Engineer: The target is a tyrosine specific protein phosphatases domain-containing protein from unclassified Acidobacteriota.

Target sequence: MSFDRVTELVWVGSRVASRDDYRRLCAQGIRACVDMKQEGADPWAFEAFLWLPTPDHEPPTEIHLRLGVAFLRECEAEGLPVFVTCQAGVGRSPTLVLAHLLSGRFREAGVQTALEFLRARRPLVRPSPGQIEAARRAASGLGETSPSLDPVAPGTS

Starting nanobody sequence: QVQLVESGGGLVQAGGSLRLSCAVSGRIDSNYFLGWFRQAPGKEREFVAGISLRSNSTYVADSAKGRFTISRDNAKNSVYLQMDSLKPEDTALYYCAAARGVPVSRISGTAWYDYWGQGTQVTVSS

This is the structural model for those sequences.
Amino acid sequence: MSFDRVTELVWVGSRVASRDDYRRLCAQGIRACVDMKQEGADPWAFEAFLWLPTPDHEPPTEIHLRLGVAFLRECEAEGLPVFVTCQAGVGRSPTLVLAHLLSGRFREAGVQTALEFLRARRPLVRPSPGQIEAARRAASGLGETSPSLDPVAPGTS
Amino acid sequence: QVQLVESGGGLVQAGGSLRLSCAVSGRIDSNYFLGWFRQAPGKEREFVAGISLRSNSTYVADSAKGRFTISRDNAKNSVYLQMDSLKPEDTALYYCAAARGVPVSRISGTAWYDYWGQGTQVTVSS
């Protein structure tokens, strides 16, 4: 098993195949997981778990990427360290992390800069061109989340 | 987890000097780059100076070359920005920031920095 911290709260890596693997993640403070293996989910005892089954070598669907980014955003807002996994941690799971980066802190810097950042943190990352394009499309469709209702019109103060 | 606390800001007359300090605590190693950024009202954060913890190589933005010097004190786990010949356009909120594994070509990119201090205000009167 290999895993790397990409941002303060978002980790990416290979399959959680054993209780020892799960315990290693817990030792890092990880409490939530997104599993992207169509071949099967490994939820263990994570406090929050999202399964986004994606066929190996294929891009995640746009709906799965939107759901995954929403989950990662909520984990970050709550200070909850989250692990994004597939089988090898080189294609499917990095695609979701790339979409997340592009929808937020790398929105202006662009896809090549975000991918460079991701590879600097996990050198094993090798998403296919189709996976990269899916992440880019999903991120551009997400935009900034809609704000809550506009501020209440100023009444009497 | 890395924590950064800036100090040393204040009001100074043009031509004066200030020394900013960034106290660094938590899990930091030689793979980190420590940068100083500043943000004036209505402007974006811009890189001022930084230092590689691996090589101790220093980098200074063109607007600050010859006036600002960055250094570190390993014993105190601190990074300093010595600012000389201050100008009114140096007025800004100064932030210390840390990035793990940032290539030199990206040290000015705020998106690469995982940790940010609260900032210390520098005001240069004319």

Analyst: All structures and binding changes here are computed predictions, not laboratory measurements.

Engineer: Numbering each chain sequentially, binder P103 in CDR3 grazes target E116. Consider P103F. Does it raise, lower, or preserve binding?

Analyst: It lowers predicted binding sharply, leaving no reliable placement for the binder. The proline probably helps shape the loop, or phenylalanine may be too bulky here.

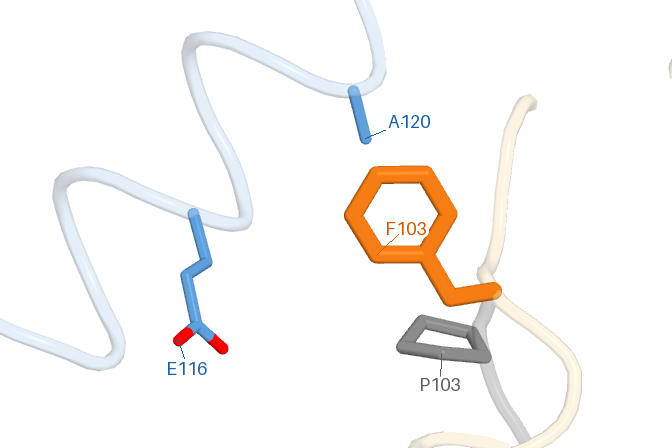
P103F is shown near target E116 and A120, with the old side chain gray, the new one orange and target residues blue. Throughout, dashed lines are the polar contacts of just the one model drawn; the text counts only contacts that most of the models share.

Engineer: Binder Y113 in CDR3 only brushes target R105. Is Y113M likely to be harmful to binding?

Analyst: Yes, it is predicted to be very harmful, and the bound arrangement becomes uncertain. So light a contact doesn't explain that, though the aromatic ring may support the loop.

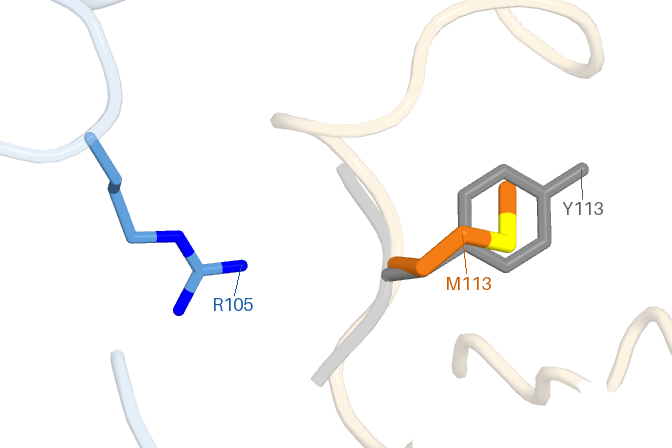
Y113M is laid onto the parent's pose beside target R105.

Engineer: In CDR3, R100 hydrogen-bonds to the backbone of target R5, lies against target R121 and bonds to it through its own backbone. Binder G101 grazes target A120. Does R100M+G101N weaken or strengthen the association?

Analyst: It strengthens the modelled association and becomes the parent sequence. M100 keeps the packing and backbone bond with target R121, while N101 still grazes target A120. Removing a positive charge beside the target's arginines plausibly helps, but neither change is isolated.

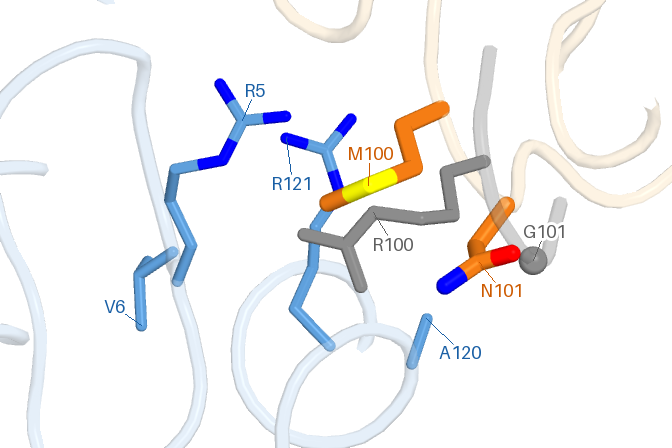
R100M+G101N is shown with target R5, V6, A120 and R121.

Engineer: W112 in CDR3 rests against target F106, E116, F117 and A120, and its backbone bonds to target R121. Could W112L boost affinity?

Analyst: No, predicted binding falls steeply, and no convincing complex forms. This largely hydrophobic patch probably needs a broad aromatic face, which leucine lacks.

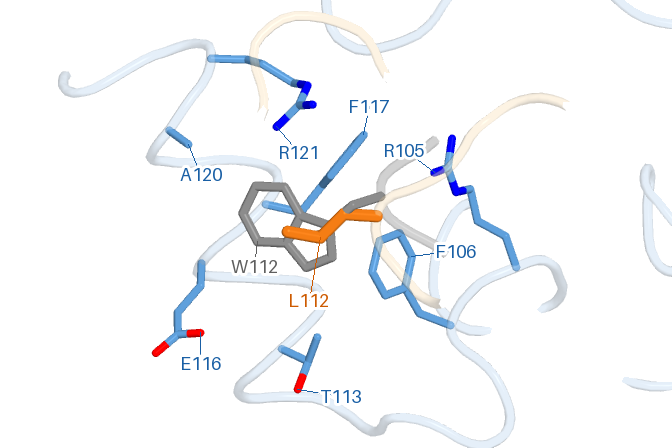
W112L is shown with target F106, E116, F117, A120 and R121.

Engineer: A111 in CDR3 touches target F106, and its backbone bonds to target R105. Does A111L raise, lower, or preserve binding?

Analyst: It roughly preserves predicted binding, so the parent sequence stays. L111 keeps those contacts and adds packing against target R105. Binder M100 reaches target R5, but binder W112 loses target F106, so gains and losses may cancel.

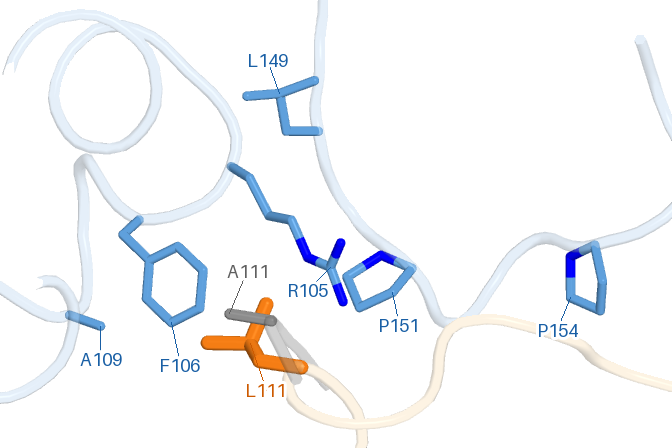
A111L is shown with target R105, F106 and A109.

Engineer: R27 in CDR1 brushes target Q28. Y115 in CDR3 hydrogen-bonds to target R5 and leans on target E8. Is R27I+Y115W likely to be harmful?

Analyst: Yes, it is expected to harm binding. I27 has no consistent target contact, and W115 stays against target E8 without the bond to R5. Losing the tyrosine hydroxyl may matter, though either change could be responsible.

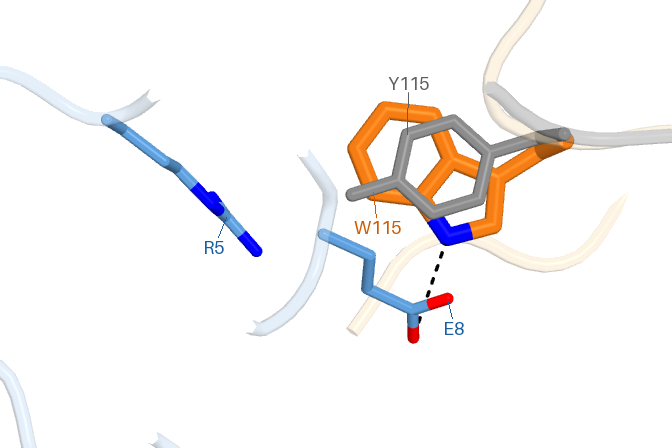
Y115W is shown with target R5 and E8.

Engineer: Binder A111 still meets target R105 and F106, and binder W112 covers the patch around target F117. Does A111L+W112F weaken or strengthen the association?

Analyst: It strengthens the predicted association, and both changes enter the parent sequence. L111 keeps alanine's contacts, while F112 lies against target F106, T113, E116 and F117 and retains the backbone bond to R121. The binder shifts, bringing its P103 against target A120 and its Y113 backbone into a bond with target R105. Since A111L alone is neutral, the smaller ring probably allows a better fit, at least alongside L111.

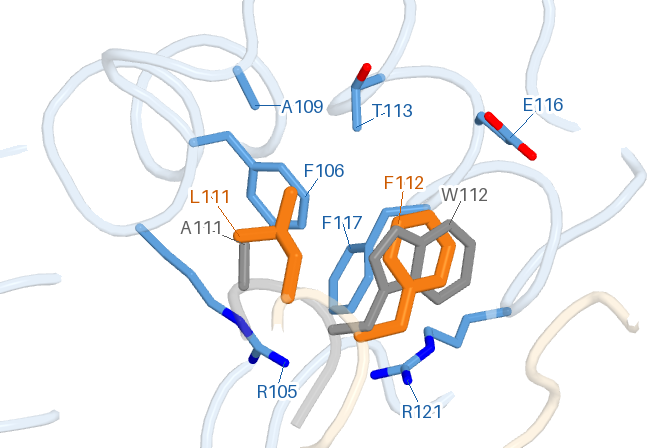
A111L+W112F is shown with target R105, F106, T113, E116, F117 and R121.

Engineer: Binder R27 now touches target W11, hydrogen-bonds to target Q28 and sits near the like charge of target R5. Could R27L boost affinity?

Analyst: No, predicted binding stays about level, and the parent sequence keeps R27. L27 makes no lasting contact, and binder Y32 loses its bond to target R5. Reduced repulsion may offset the lost contacts.

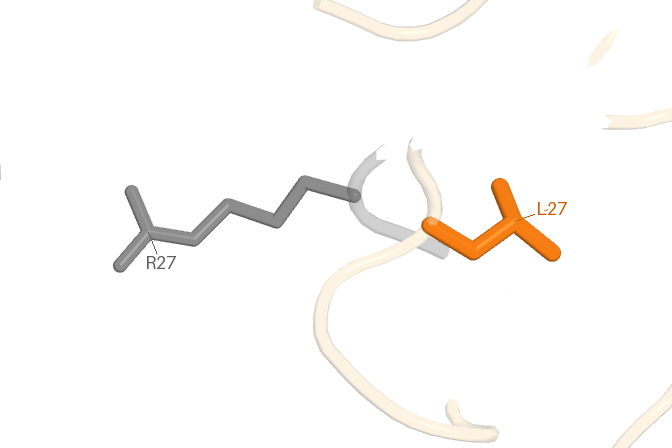
R27L is shown with the old binder laid onto the new pose and no target residue close enough to draw.

Engineer: Binder M100 lies against target R5, T7 and R121, while V104 in CDR3 has no regular contact. Consider M100W+V104P. Does it raise, lower, or preserve binding?

Analyst: It raises predicted binding, and this design becomes the parent sequence. W100 keeps methionine's contacts, adds target V6 and hydrogen-bonds to the backbone of target R5. Tryptophan offers a wide, uncharged surface and a hydrogen-bond donor, which plausibly suit this site. P104 stays off the target but could contribute by stiffening the loop.

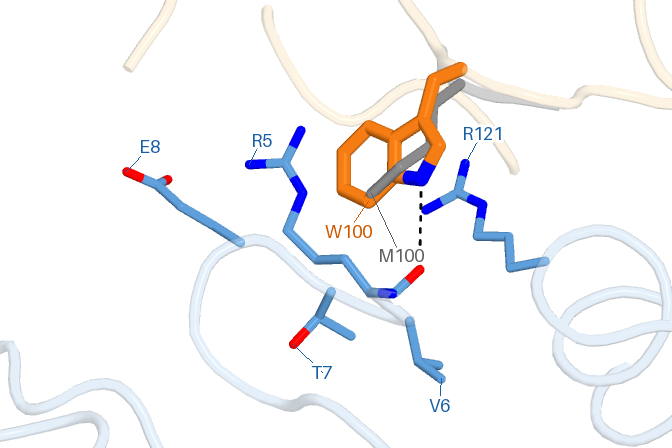
M100W is shown with target R5, V6, T7, E8 and R121.

Engineer: Binder L111 meets target R105 and F106, and binder Y115 rests on target E8. Is L111V+Y115H likely to be harmful?

Analyst: Yes, computed binding weakens. V111 keeps leucine's contacts and adds target A109, but H115 only skims target E8. Binder W100 also loses its bond to target R5 and its packing against V6 and T7, suggesting that the pair loosens that edge of the interface.

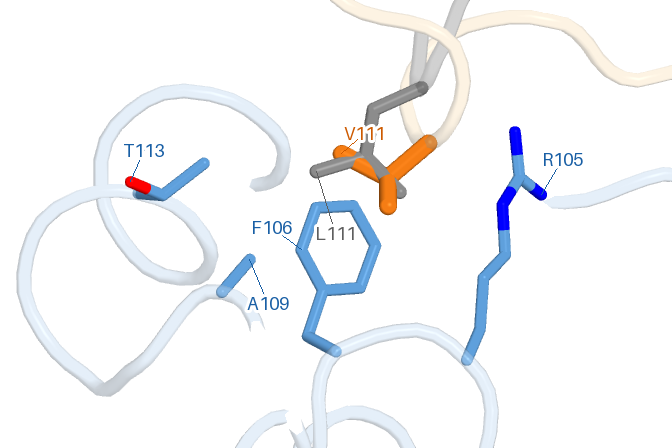
L111V is shown with target R105, F106, A109 and T113.

Engineer: Binder R106 in CDR3 forms a salt bridge with target E116 and hydrogen-bonds to target T113. Binder F112 sits against target F106, E116 and F117. Does R106L+F112L weaken or strengthen the association?

Analyst: It greatly weakens the modelled association, with no dependable binding orientation. The result echoes W112L and fits a need for a ring at 112, although losing the salt bridge may also hurt.

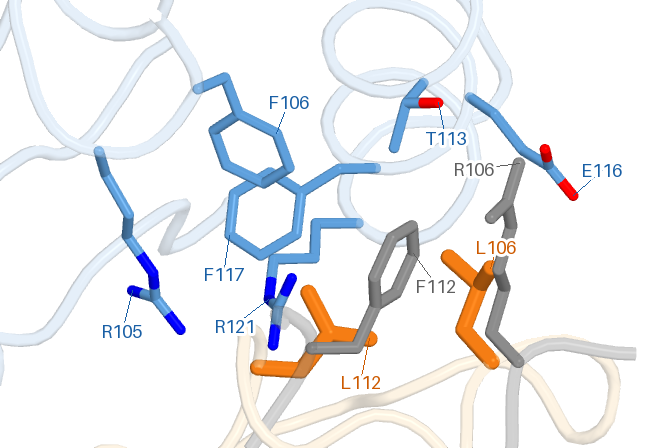
R106L+F112L is shown with target F106, T113, E116 and F117.

Engineer: The backbone of binder Y113 bonds to target R105, and its neighbor D114 forms salt bridges with target R105 and R121. Could Y113R+D114L boost affinity?

Analyst: No, expected binding drops heavily, and the binder cannot be placed with confidence. Removing an acid and adding a positive charge probably suits those arginines poorly. The ring at 113 goes too, so the causes can't be separated.

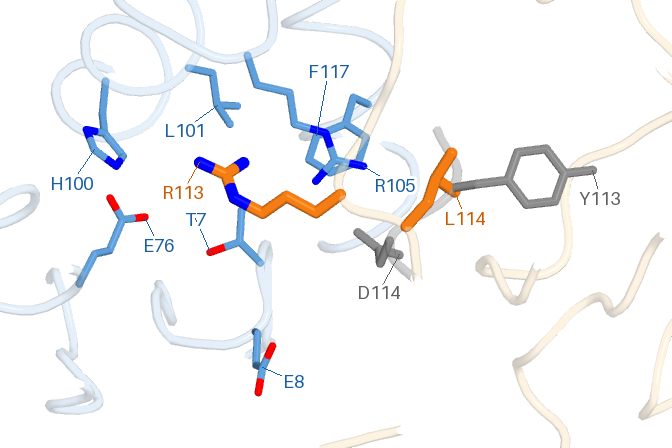
Y113R+D114L is laid onto the parent's pose, with target residues including E8, R105 and F117.

Engineer: Binder L111 touches target F106, and both it and binder Y113 bond to target R105 through their backbones. Does L111I+Y113F raise, lower, or preserve binding?

Analyst: It roughly preserves predicted binding and isn't carried forward. I111 keeps leucine's contacts, while F113 only grazes target R105. Binder Q1 gains contact with target E8, and binder F112 loses target F106. Similar bulk at 111 and a retained ring at 113 may be enough.

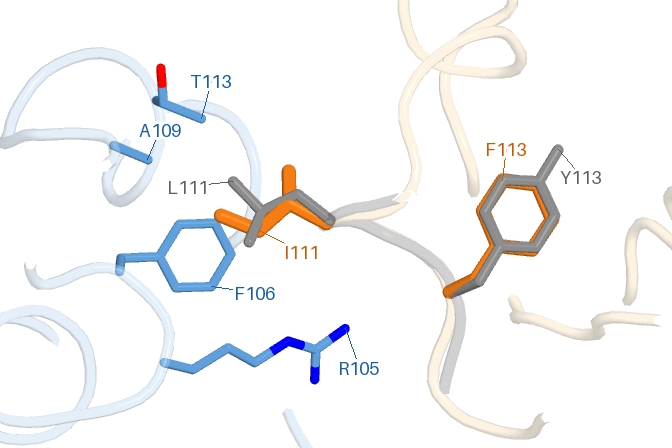
L111I+Y113F is shown with target R105, F106, A109 and T113.

Engineer: In CDR3, N101 skims target A120 and R121, and S105 skims target E116. Is N101T+S105N likely to be harmful?

Analyst: Yes, it is predicted to harm binding. T101 gains packing against target A120 and a backbone bond to target R121, while N105 remains marginal. However, binder W100 loses target V6 and binder F112 loses target F106, so the local gain may come at the expense of the aromatic side chains' fit.

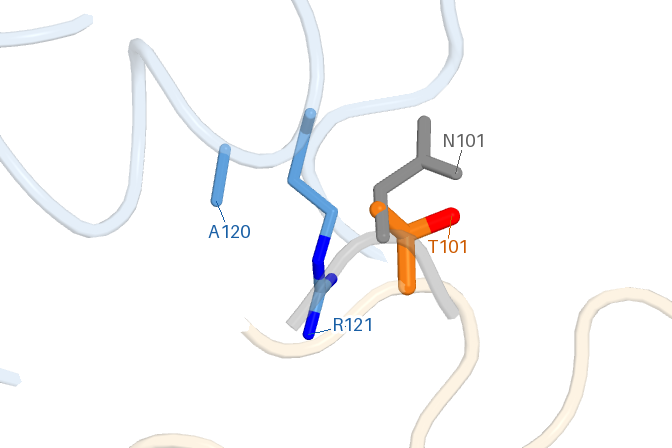
N101T is shown with target A120 and R121.

Engineer: N56 in CDR2 has no stable target contact, while binder L111 meets target R105 and F106. Does N56G+L111A weaken or strengthen the association?

Analyst: It weakens the computed association severely. G56 stays off the target and A111 keeps leucine's contacts, but binder Y32 and W100 lose their hold on target R5. A new bond from binder N101 to target A120 doesn't compensate. Leucine's bulk may help seat the loop, or glycine may loosen CDR2.

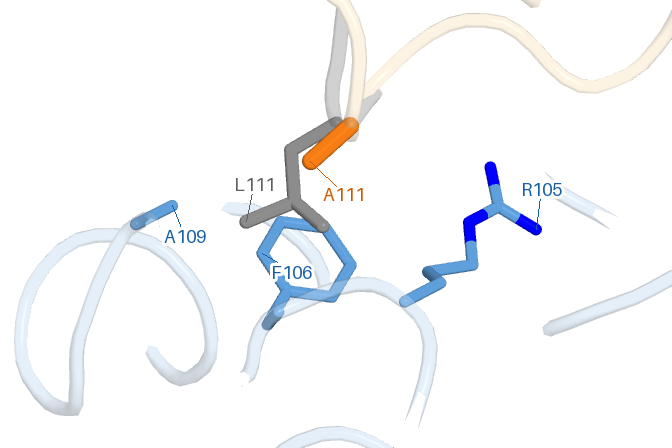
L111A is shown near target R105, F106 and A109, with the old binder laid onto the new pose.

Engineer: Binder W100 spans target R5, V6, T7 and R121, with binder L111 against target F106. Could W100R+L111A boost affinity?

Analyst: No, predicted binding is much weaker. A111 keeps the local contacts and R100 still bonds to the backbone of target R5, but its charge sits close to target R5 and R121. Binder Y32 and Y113 lose their hydrogen bonds, and binder R106 its packing against target E116. Repulsion is a plausible cause, though L111A also appears in the previous design and may share the blame.

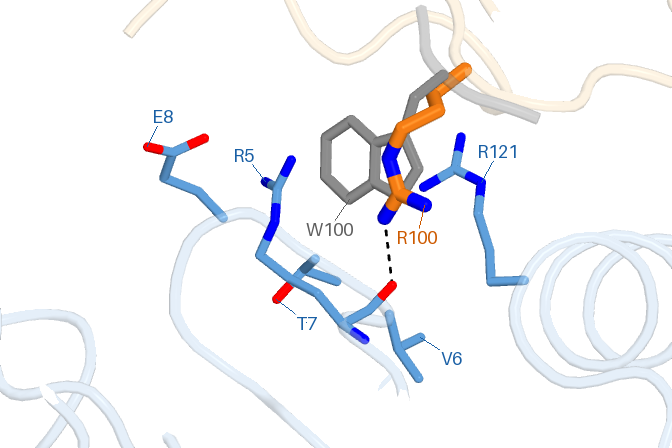
W100R is shown with target R5, V6, T7, E8 and R121.

Engineer: F33 in CDR1 makes no persistent target contact. Consider F33A. Does it raise, lower, or preserve binding?

Analyst: It raises predicted binding and joins the parent sequence. A33 also stays off the target. Binder N101 gains a bond to the backbone of target A120, while binder W100, R106 and F112 lose contacts with target V6, T113 and E116, respectively. These contacts don't clearly explain the gain, which may be indirect.

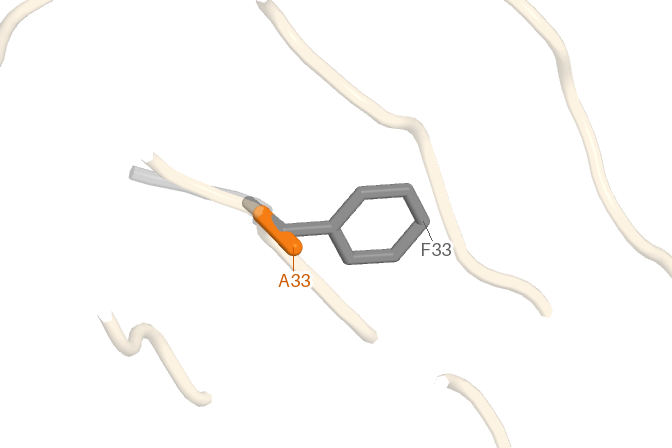
F33A is shown with no target residue near enough to draw.

Engineer: Binder Y115 leans on target E8. Is Y115R likely to be harmful?

Analyst: Yes, modelled binding falls, so Y115 stays. R115 forms a salt bridge with target E8 but also approaches target R5, and binder N101 loses its bond to target A120. Repulsion and lost ring packing probably outweigh the new bridge.

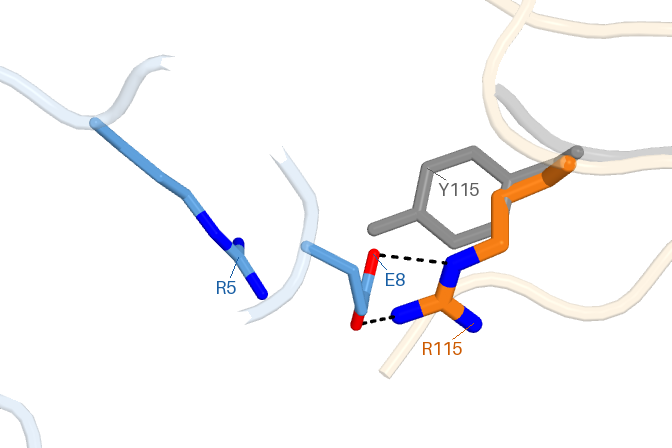
Y115R is shown with target R5 and E8.

Engineer: Which design comes out best overall?

Analyst: The one carrying F33A+R100W+G101N+V104P+A111L+W112F. Its predicted binding is far better than the starting nanobody's, and its interface is modelled with confidence.

Final sequence: QVQLVESGGGLVQAGGSLRLSCAVSGRIDSNYALGWFRQAPGKEREFVAGISLRSNSTYVADSAKGRFTISRDNAKNSVYLQMDSLKPEDTALYYCAAAWNVPPSRISGTLFYDYWGQGTQVTVSS

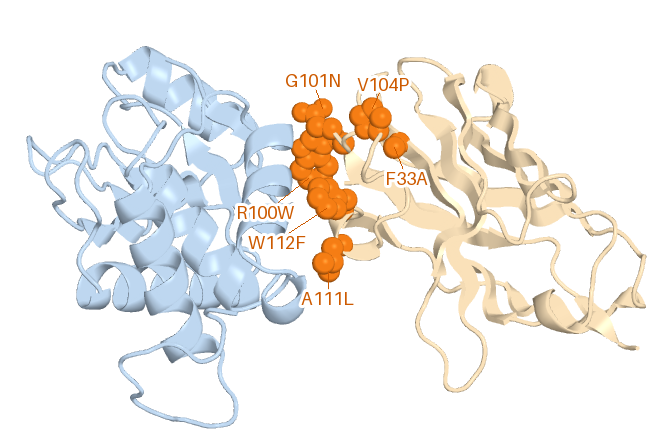
The final complex is shown with the target pale blue, the binder pale orange and side chains that differ from the start as orange spheres.

Engineer: What does this target want from a binder?

Analyst: The predictions favor an interface carried by CDR3. Binder position 100 does best with a large, uncharged side chain, with tryptophan lying against target R5, T7 and R121. Position 112 favors an aromatic ring against target T113 and F117, preferably phenylalanine beside a bulky aliphatic residue at 111 that covers target F106. Binder D114 pairs with target R105 and R121, and binder R106 with target E116, though neither is changed alone.

They also favor keeping the binder's proline at 103, a ring at 113 and tyrosine at 115, despite modest contacts, and alanine at 33, off the interface. They argue against leucine at 112, shrinking 111 to alanine, stripping out the salt bridges, and placing positive charge at 100 or 115, close to the target's arginines.